# Side-chain requirements of a nanobody designed against a SpoIIAA-like protein

The surface covered by the binder comprised a strand near the target's N terminus, the loop that follows it and one face of a neighbouring helix. The target was a SpoIIAA-like protein from Bacteroidota, and the binder was a nanobody of 113 residues. All structures and binding effects described here were predicted by computation, not measured.

Target sequence: MQRIFENSTLILDYDEEQSLIIQRWFGELTEEVYKKNMNILVEWVMKLPPVHFNIVYPNLMFTITPDLQEWTVENVFFPTKHKGLQKAAFIVPQEVFDQLIVEFLSIEQTMEENQNLFETKYFTSEKEAYLWFSEV

Starting nanobody sequence: EVQLVESGGGVVQPGGSLRLSCVASRILSDDDYMAWYRQTPGNQRDWLATILSFGSTDYADSVKGRFTVSRDNAKNTVYLQMNSLRPEDTALYYCRDFTNSYWGQGTLVTVSS

Computed backbone of the complex, before any changes:
């Protein structure tokens, strides 16, 4: 595991053997900080060998608006689609996970409009995410 | 093989200033991400400041307003200007090249009352 980036709102770690980037989002996020951080992630994804897996610790206090999601698709997902991302696991606290299950229908519709480029799932631990990555 | 050499550490009184330098053995460009960390005995290295593409900078809360990171690509050098130094700033200071995953050897800063 190698630390490849760190600032006041984002830590990126890379594991070449597992083909994995771990993203840790924290601190005071604004739309402009989100975009700057995502551009840094894109630069790393383009420089590294293909990275198949992501683990994401999201900033729970920051909401991605529909306009920002569209920006993300155009500036992050499309430019990097050839780099081989297969699965992205979001690690959230149990209470957030339980809330997502209760609001399943509204969340499901938003997620389906975003992408068929790679799979996403929510978990409460990294161990569960690693098990999911190993499923063919 | 990339090497980073930090210098400019020394002994300074509280409230004083120091300027640290980090000279790279390779050509630095505006695309390179460089950072400063510090370490006290028995602890992990603490992130202090990062200089991004095209000179954008970011700082840890503990040093914001007192420390300034900059670069001079013509000299292959990154700087850390340290002002209003405090005893808790006493540490071994490291330069990091994120682009090539290298650390410098460190330069010691001692702030003594």
């Amino acid at each position: 595991m190698q630390r490849i980036f760190e600032n006041s709102t984002l830590i990126l770690d890379y594991d070449e053997e597992q083909s994995l980037i771990i993203q840790r989002w924290f601190g005071e996020l604004t739309e402009e900080v989100y975009k700057k951080n995502m551009n840094i992630l894109v630069e790393w994804v383009m420089k590294l060998p293909p990275v198949h897996f992501n683990i994401v610790y999201p900033n729970l206090m920051f909401t991605i608006t529909p306009d920002l999601q569209e920006w993300t698709v155009e500036n992050v997902f499309f430019p990097t689609k050839h780099k081989g991302l297969q699965k992205a696991a979001f690690i959230v606290p149990q209470e957030v996970f339980d809330q997502l299950i209760v609001e399943f229908l509204s969340i499901e519709q938003t997620m389906e409009e975003n992408q068929n480029l790679f799979e996403t799932k929510y978990f409460t631990s990294e161990k569960e995410a690693y098990l999911w990555f190993s499923e063919v | 093989e990339v090497q980073l050499v930090e210098s400019g550490g020394g002994v300074v009184q509280p409230g004083g200033s120091l300027r640290l330098s980090c000279v790279a053995s390779r050509i630095l460009s505006d695309d390179d991400y460089m950072a400063w960390y510090r370490q006290t005995p028995g602890n992990q290295r603490d992130w202090l400041a990062t200089i991004l593409s095209f000179g954008s900078t970011d700082y840890a809360d503990s040093v914001k307003g007192r420390f300034t990171v900059s670069r001079d690509n013509a000299k292959n050098t990154v700087y850390l200007q340290m002002n209003s130094l405090r005893p808790e700033d006493t540490a071994l200071y490291y330069c990091r090249d994120f682009t090539n995953s290298y650390w410098g050897q460190g330069t010691l800063v001692t702030v003594s009352s």

In the starting model, the binder's Tyr33 (CDR1) and Leu52 (CDR2) rested against target Phe5 and Ile40, and Tyr33 also hydrogen-bonded to target Glu43. Framework residues Tyr37 and Trp47, with Thr50 of CDR2, made hydrogen bonds to target Glu6. Binder Asp58 met target Asn7 and Ser8, while CDR3 lay along the target strand from Gln2 to Glu6.

A script chose the swaps. Each variant was built on and compared with the best design up to that point, called the parent.

## CDR2 and the target strand

The first variant combined p.Asp58Lys in CDR2 with p.Phe98Arg in CDR3, and its predicted affinity fell sharply. In the parent, Asp58 lay against target Asn7 and hydrogen-bonded to the backbone and side chain of Ser8, while Phe98 covered target Ile4, Phe5 and Glu6. The variant could not be placed reliably on the target. Either the charge reversal or the loss of the aromatic ring could have been responsible.

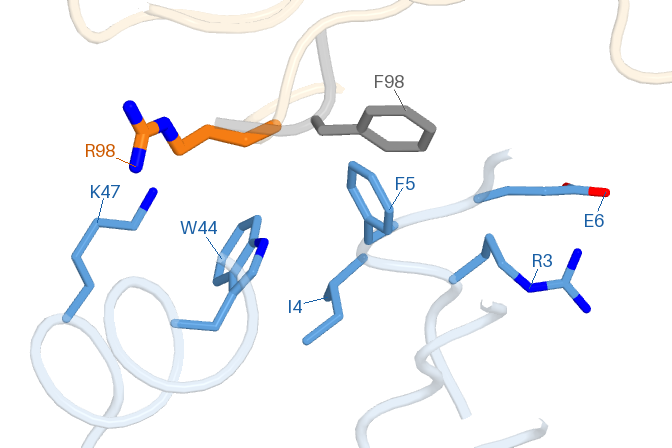
The p.Phe98Arg swap laid onto the parent's pose beside target Arg3 to Glu6, with the old side chain in gray, the new one in orange and target residues in blue. Throughout, dashed lines are the polar contacts of just the one model drawn; the text follows the consensus of the predictions, so the two can differ.

Upon p.Ser53Trp in CDR2, the complex was predicted to form far less readily. Ser53 had only grazed target Glu43, and with tryptophan no dependable binding arrangement emerged. There may have been too little room for an indole ring beside the helix.

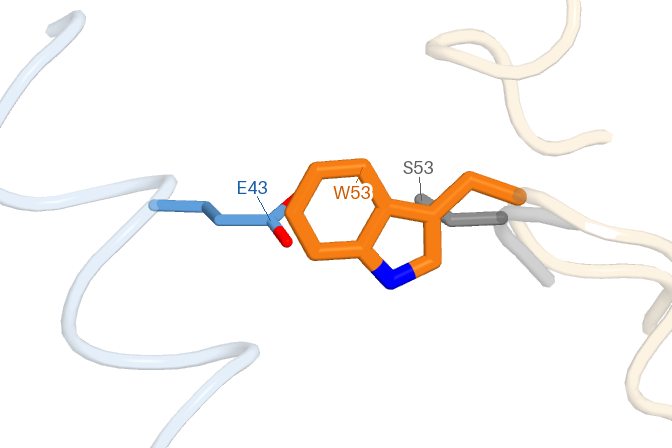
The p.Ser53Trp swap laid onto the parent's pose, with target Glu43.

Variant p.Asp58Leu was classed by the prediction as strongly affinity-lowering. Leucine is close to aspartate in shape, but its side chain cannot form the hydrogen bonds made with target Ser8. Their loss plausibly explained why the modelled complex became uncertain.

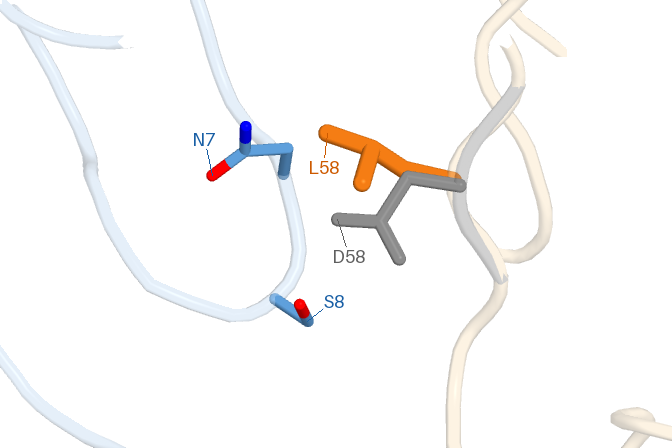
The p.Asp58Leu swap laid onto the parent's pose, with target Asn7 and Ser8.

With p.Leu52Lys in CDR2, computed affinity decreased greatly relative to the parent. Leu52 had sat on the hydrophobic patch formed by target Phe5 and Ile40, whereas the lysine variant had no well-defined placement. The likely cost was that of bringing a charged group onto a nonpolar surface. The starting design remained the parent.

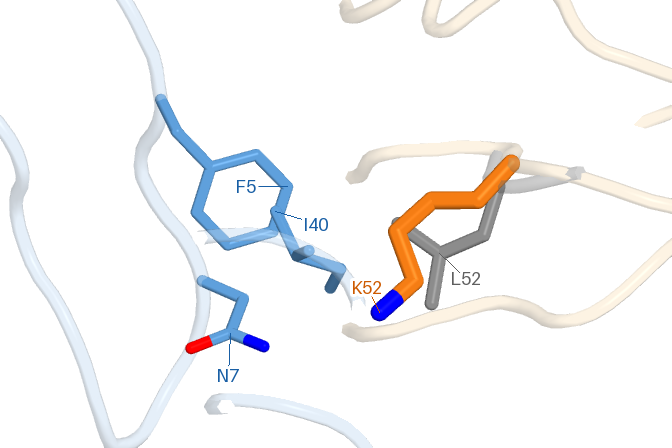
The p.Leu52Lys swap laid onto the parent's pose, with target Phe5, Asn7 and Ile40.

## CDR3 near target Gln2

Versus the parent, p.Asn100Ile in CDR3 was predicted to bind better, and it was carried forward. Asn100 had made no persistent contact with the target, and Ile100 only brushed target Gln2. So light a contact did not explain the gain, which may have arisen from an effect of the β-branched side chain on loop shape.

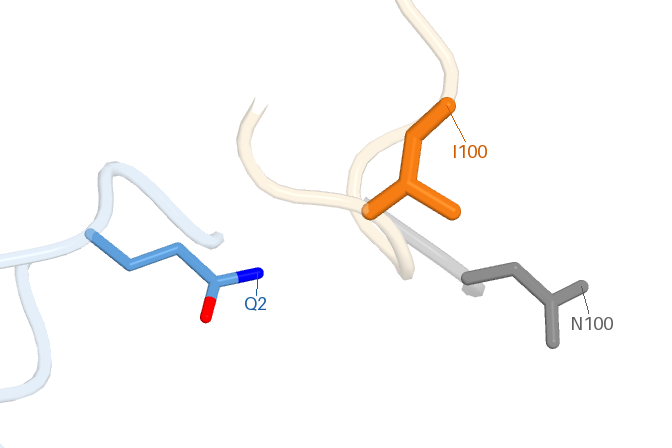
The p.Asn100Ile swap, with target Gln2.

When p.Thr99Asp and p.Ser101Asp were made together in CDR3, predicted binding went up, and both entered the parent. Thr99 had lightly touched target Gln2 and Trp44, whereas Asp99 formed a salt bridge with target Lys47 on the helix. Binder residue 101 lay against target Gln2 before and after. The new charge pair offered the simplest explanation, although this variant could not apportion credit between the swaps.

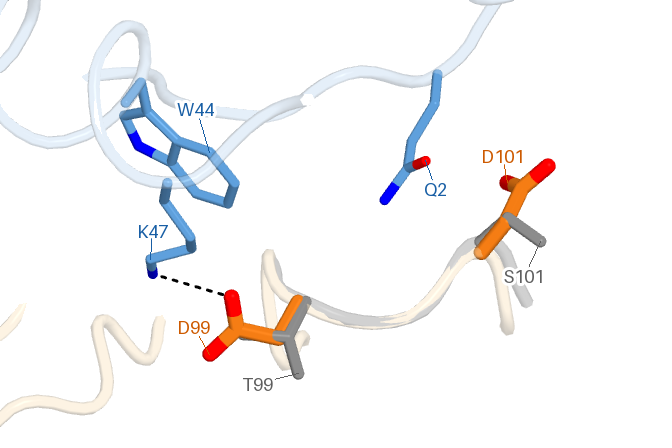
The p.Thr99Asp and p.Ser101Asp swaps, with target Gln2, Trp44 and Lys47.

The binder was next modified through p.Ile100Lys, and its predicted affinity held about steady. Lysine, like isoleucine, made only glancing contact with target Gln2, which suggested a position exposed enough to tolerate a charge. The parent kept Ile100.

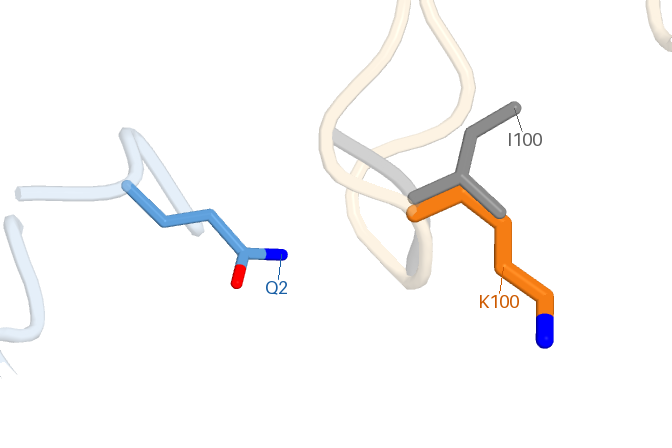
The p.Ile100Lys swap, with target Gln2.

## CDR2 and CDR1 at the target loop and helix

Upon p.Asp58Asn in CDR2, the complex was expected to form much less readily. The parent's contacts with target Asn7 and Ser8 gave way to a model with no trustworthy orientation. Asparagine preserves the size and polarity of aspartate, but removes the charge and replaces an acceptor oxygen with a donor group. Together with the leucine result, this suggested that the site required the carboxylate itself.

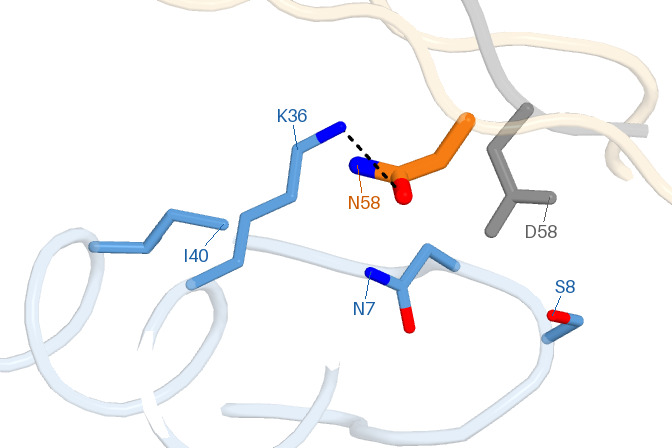
The p.Asp58Asn swap, with target Asn7, Ser8, Lys36 and Ile40.

Variant p.Tyr33Asn in CDR1 was predicted to be strongly affinity-lowering. Tyr33 had spanned strand and helix, touching target Phe5 and Ile40 and hydrogen-bonding to Glu43. Asn33 lay against target Trp44 instead, and a backbone hydrogen bond that the parent made between binder Phe98 and target Gln2 also disappeared. A short amide apparently could not supply both the nonpolar surface and the reach of tyrosine. Asp58 and Tyr33 were both retained.

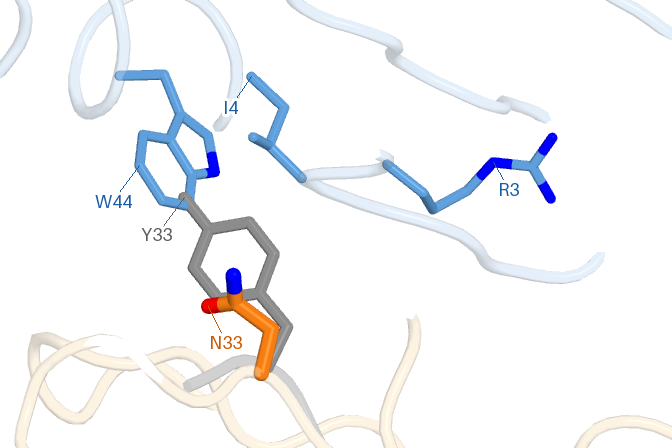
The p.Tyr33Asn swap, with the parent laid onto the variant's pose near target Arg3, Ile4 and Trp44.

## CDR3 along the target strand

With p.Phe98Tyr, computed affinity roughly matched that of the parent. Both rings lay along target Arg3, Ile4 and Phe5. Tyrosine added contact with target Trp44 and hydrogen-bonded to the backbone of Glu6 rather than packing against that residue, but it lacked the backbone bond to Gln2. Elsewhere, binder Asp58 gained packing against target Ser8. These gains and losses appeared to cancel, and Phe98 stayed.

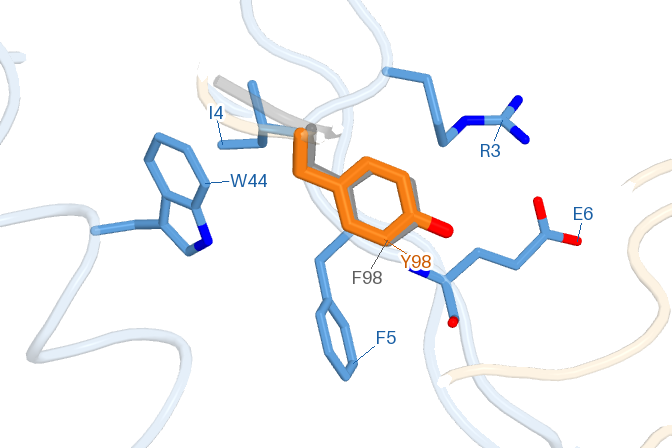
The p.Phe98Tyr swap, with target Arg3 to Glu6 and Trp44.

Versus the parent, p.Phe98Val was predicted to bind far worse. Phenylalanine had covered the target from Arg3 to Glu6, and no convincing complex was obtained with valine. Since tyrosine was tolerated, the position seemed to need a broad aromatic surface, which a small hydrophobic side chain could not provide.

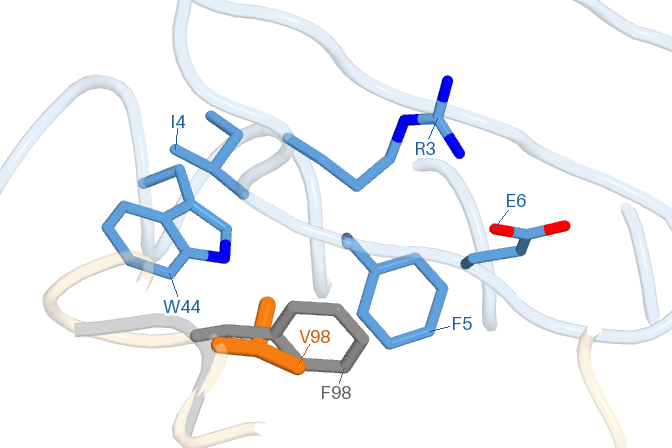
The p.Phe98Val swap laid onto the parent's pose, with target Arg3 to Glu6 and Trp44.

With p.Arg96Pro, at the base of CDR3, modelled binding went down steeply. Arg96 had hydrogen-bonded to the backbone of target Arg3, while the proline variant could not be positioned with confidence. Proline cannot donate such a bond, and its ring may also have distorted the backbone leading into the loop.

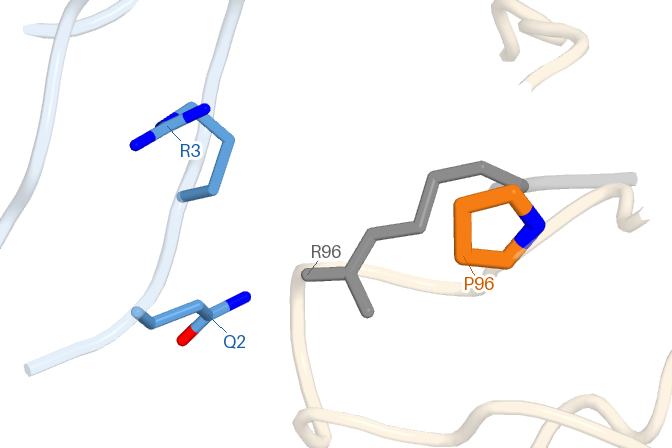
The p.Arg96Pro swap laid onto the parent's pose, with target Gln2 and Arg3.

The same parent was modified through p.Asp101Leu, and its predicted affinity fell. Leucine still rested on target Gln2, but the backbone hydrogen bond between that residue and binder Phe98 was lost, while binder Asp58 gained packing against target Ser8. Both secondary changes had also accompanied p.Phe98Tyr without a net penalty, so they were an incomplete explanation. Aspartate may simply have suited this polar edge better, and it was kept.

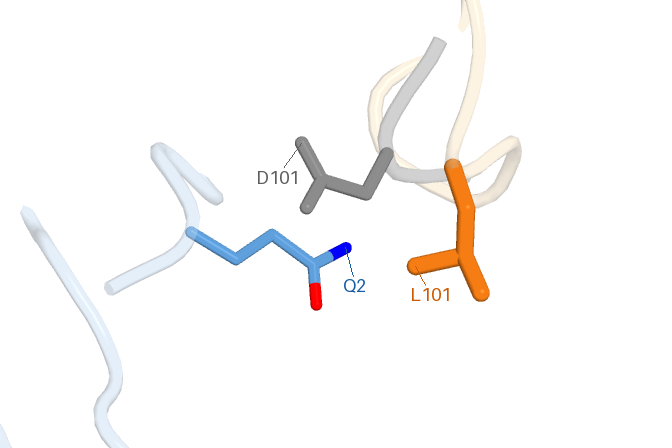
The p.Asp101Leu swap, with target Gln2.

Upon p.Arg96Trp, the modelled complex formed far less readily. Where arginine had reached the backbone of target Arg3, tryptophan left the binding geometry unresolved. Its rigid, bulky ring probably fitted poorly at the base of the loop, and it also removed a positive charge.

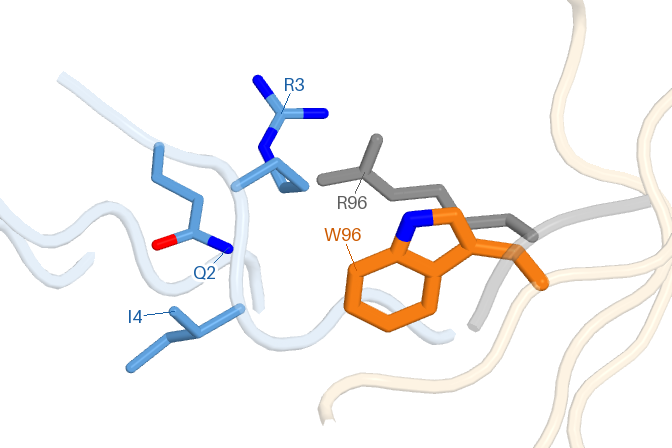
The p.Arg96Trp swap, with target Gln2, Arg3 and Ile4.

Variant p.Arg96Lys was predicted to be affinity-enhancing, and it became the parent. Lysine gave up the hydrogen bond to the backbone of target Arg3 and only skimmed that residue, so the contacts did not account for the gain. The result did imply that the bond was dispensable. Proline and tryptophan had more probably fared badly through their shape or lack of charge.

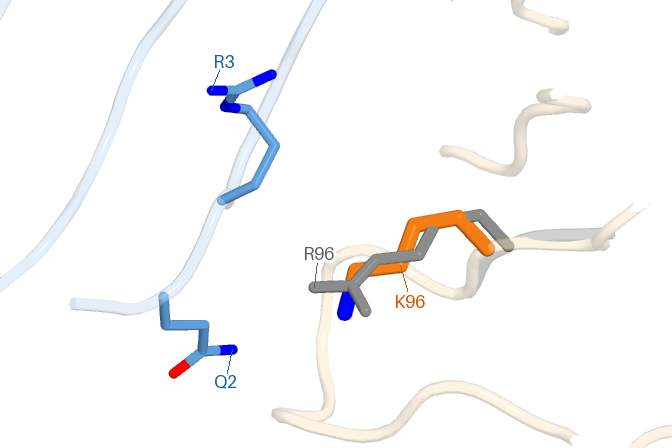
The p.Arg96Lys swap, with target Gln2 and Arg3.

With p.Ile100Leu, computed affinity decreased relative to the parent, and the swap was discarded. Both isomers made only marginal contact with target Gln2, leaving the difference unexplained. Because unbranched lysine had done about as well as isoleucine, neither β-branching nor hydrophobicity alone described the preference at this position.

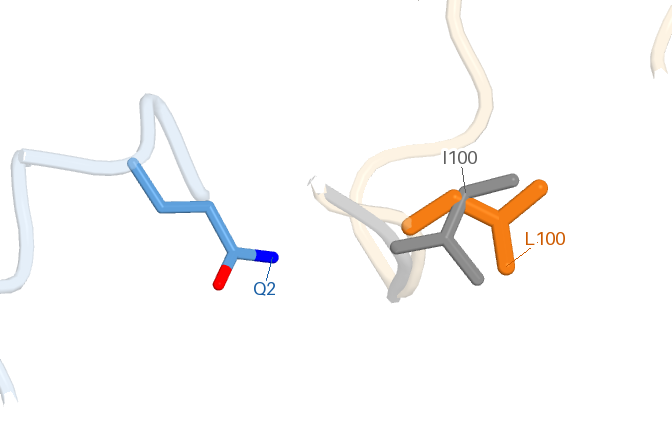
The p.Ile100Leu swap, with target Gln2.

## The interface as a whole

The best design overall carried p.Arg96Lys, p.Thr99Asp, p.Asn100Ile and p.Ser101Asp, all in CDR3. It was predicted to bind far better than the starting nanobody, and its interface was modelled with confidence. Outside CDR3 the contacts were largely preserved, although binder Ser56 now hydrogen-bonded to target Lys36, and binder Leu52 packed against target Phe5 but no longer Ile40.

Final nanobody sequence: EVQLVESGGGVVQPGGSLRLSCVASRILSDDDYMAWYRQTPGNQRDWLATILSFGSTDYADSVKGRFTVSRDNAKNTVYLQMNSLRPEDTALYYCKDFDIDYWGQGTLVTVSS

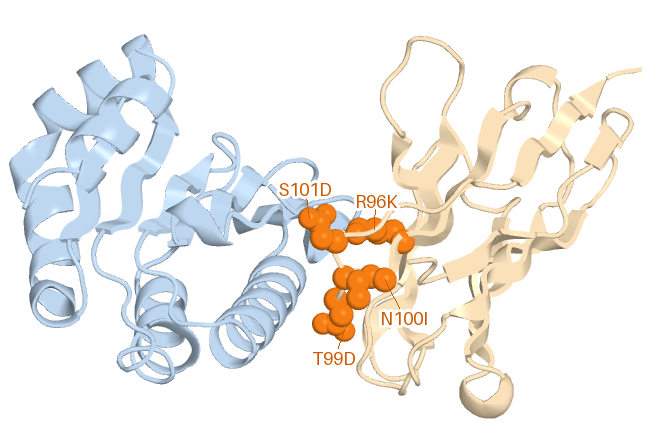
The whole final complex, with the target in pale blue, the binder in pale orange and the side chains that differ from the start as orange spheres.

The predictions favored a binder that covered the target strand with nonpolar surface and secured it with specific polar contacts. This meant an aromatic ring at binder position 98, either phenylalanine or tyrosine, together with leucine at 52 against target Phe5, tyrosine at 33 reaching target Phe5, Ile40 and Glu43, and aspartate at 58 facing target Ser8. Binder Tyr37, Trp47 and Thr50 held target Glu6 in both the starting and final models, but were never varied.

Within CDR3, the predictions preferred a flexible, positive side chain at 96, with lysine ahead of arginine. They also favored the aspartate pair at 99 and 101, facing target Lys47 and Gln2 respectively, and isoleucine or lysine at 100. They disfavored removing the carboxylate at 58, placing lysine at 52 or tryptophan at 53, exchanging the rings at 33 or 98 for small side chains, introducing proline or tryptophan at 96, and using leucine at 100 or 101.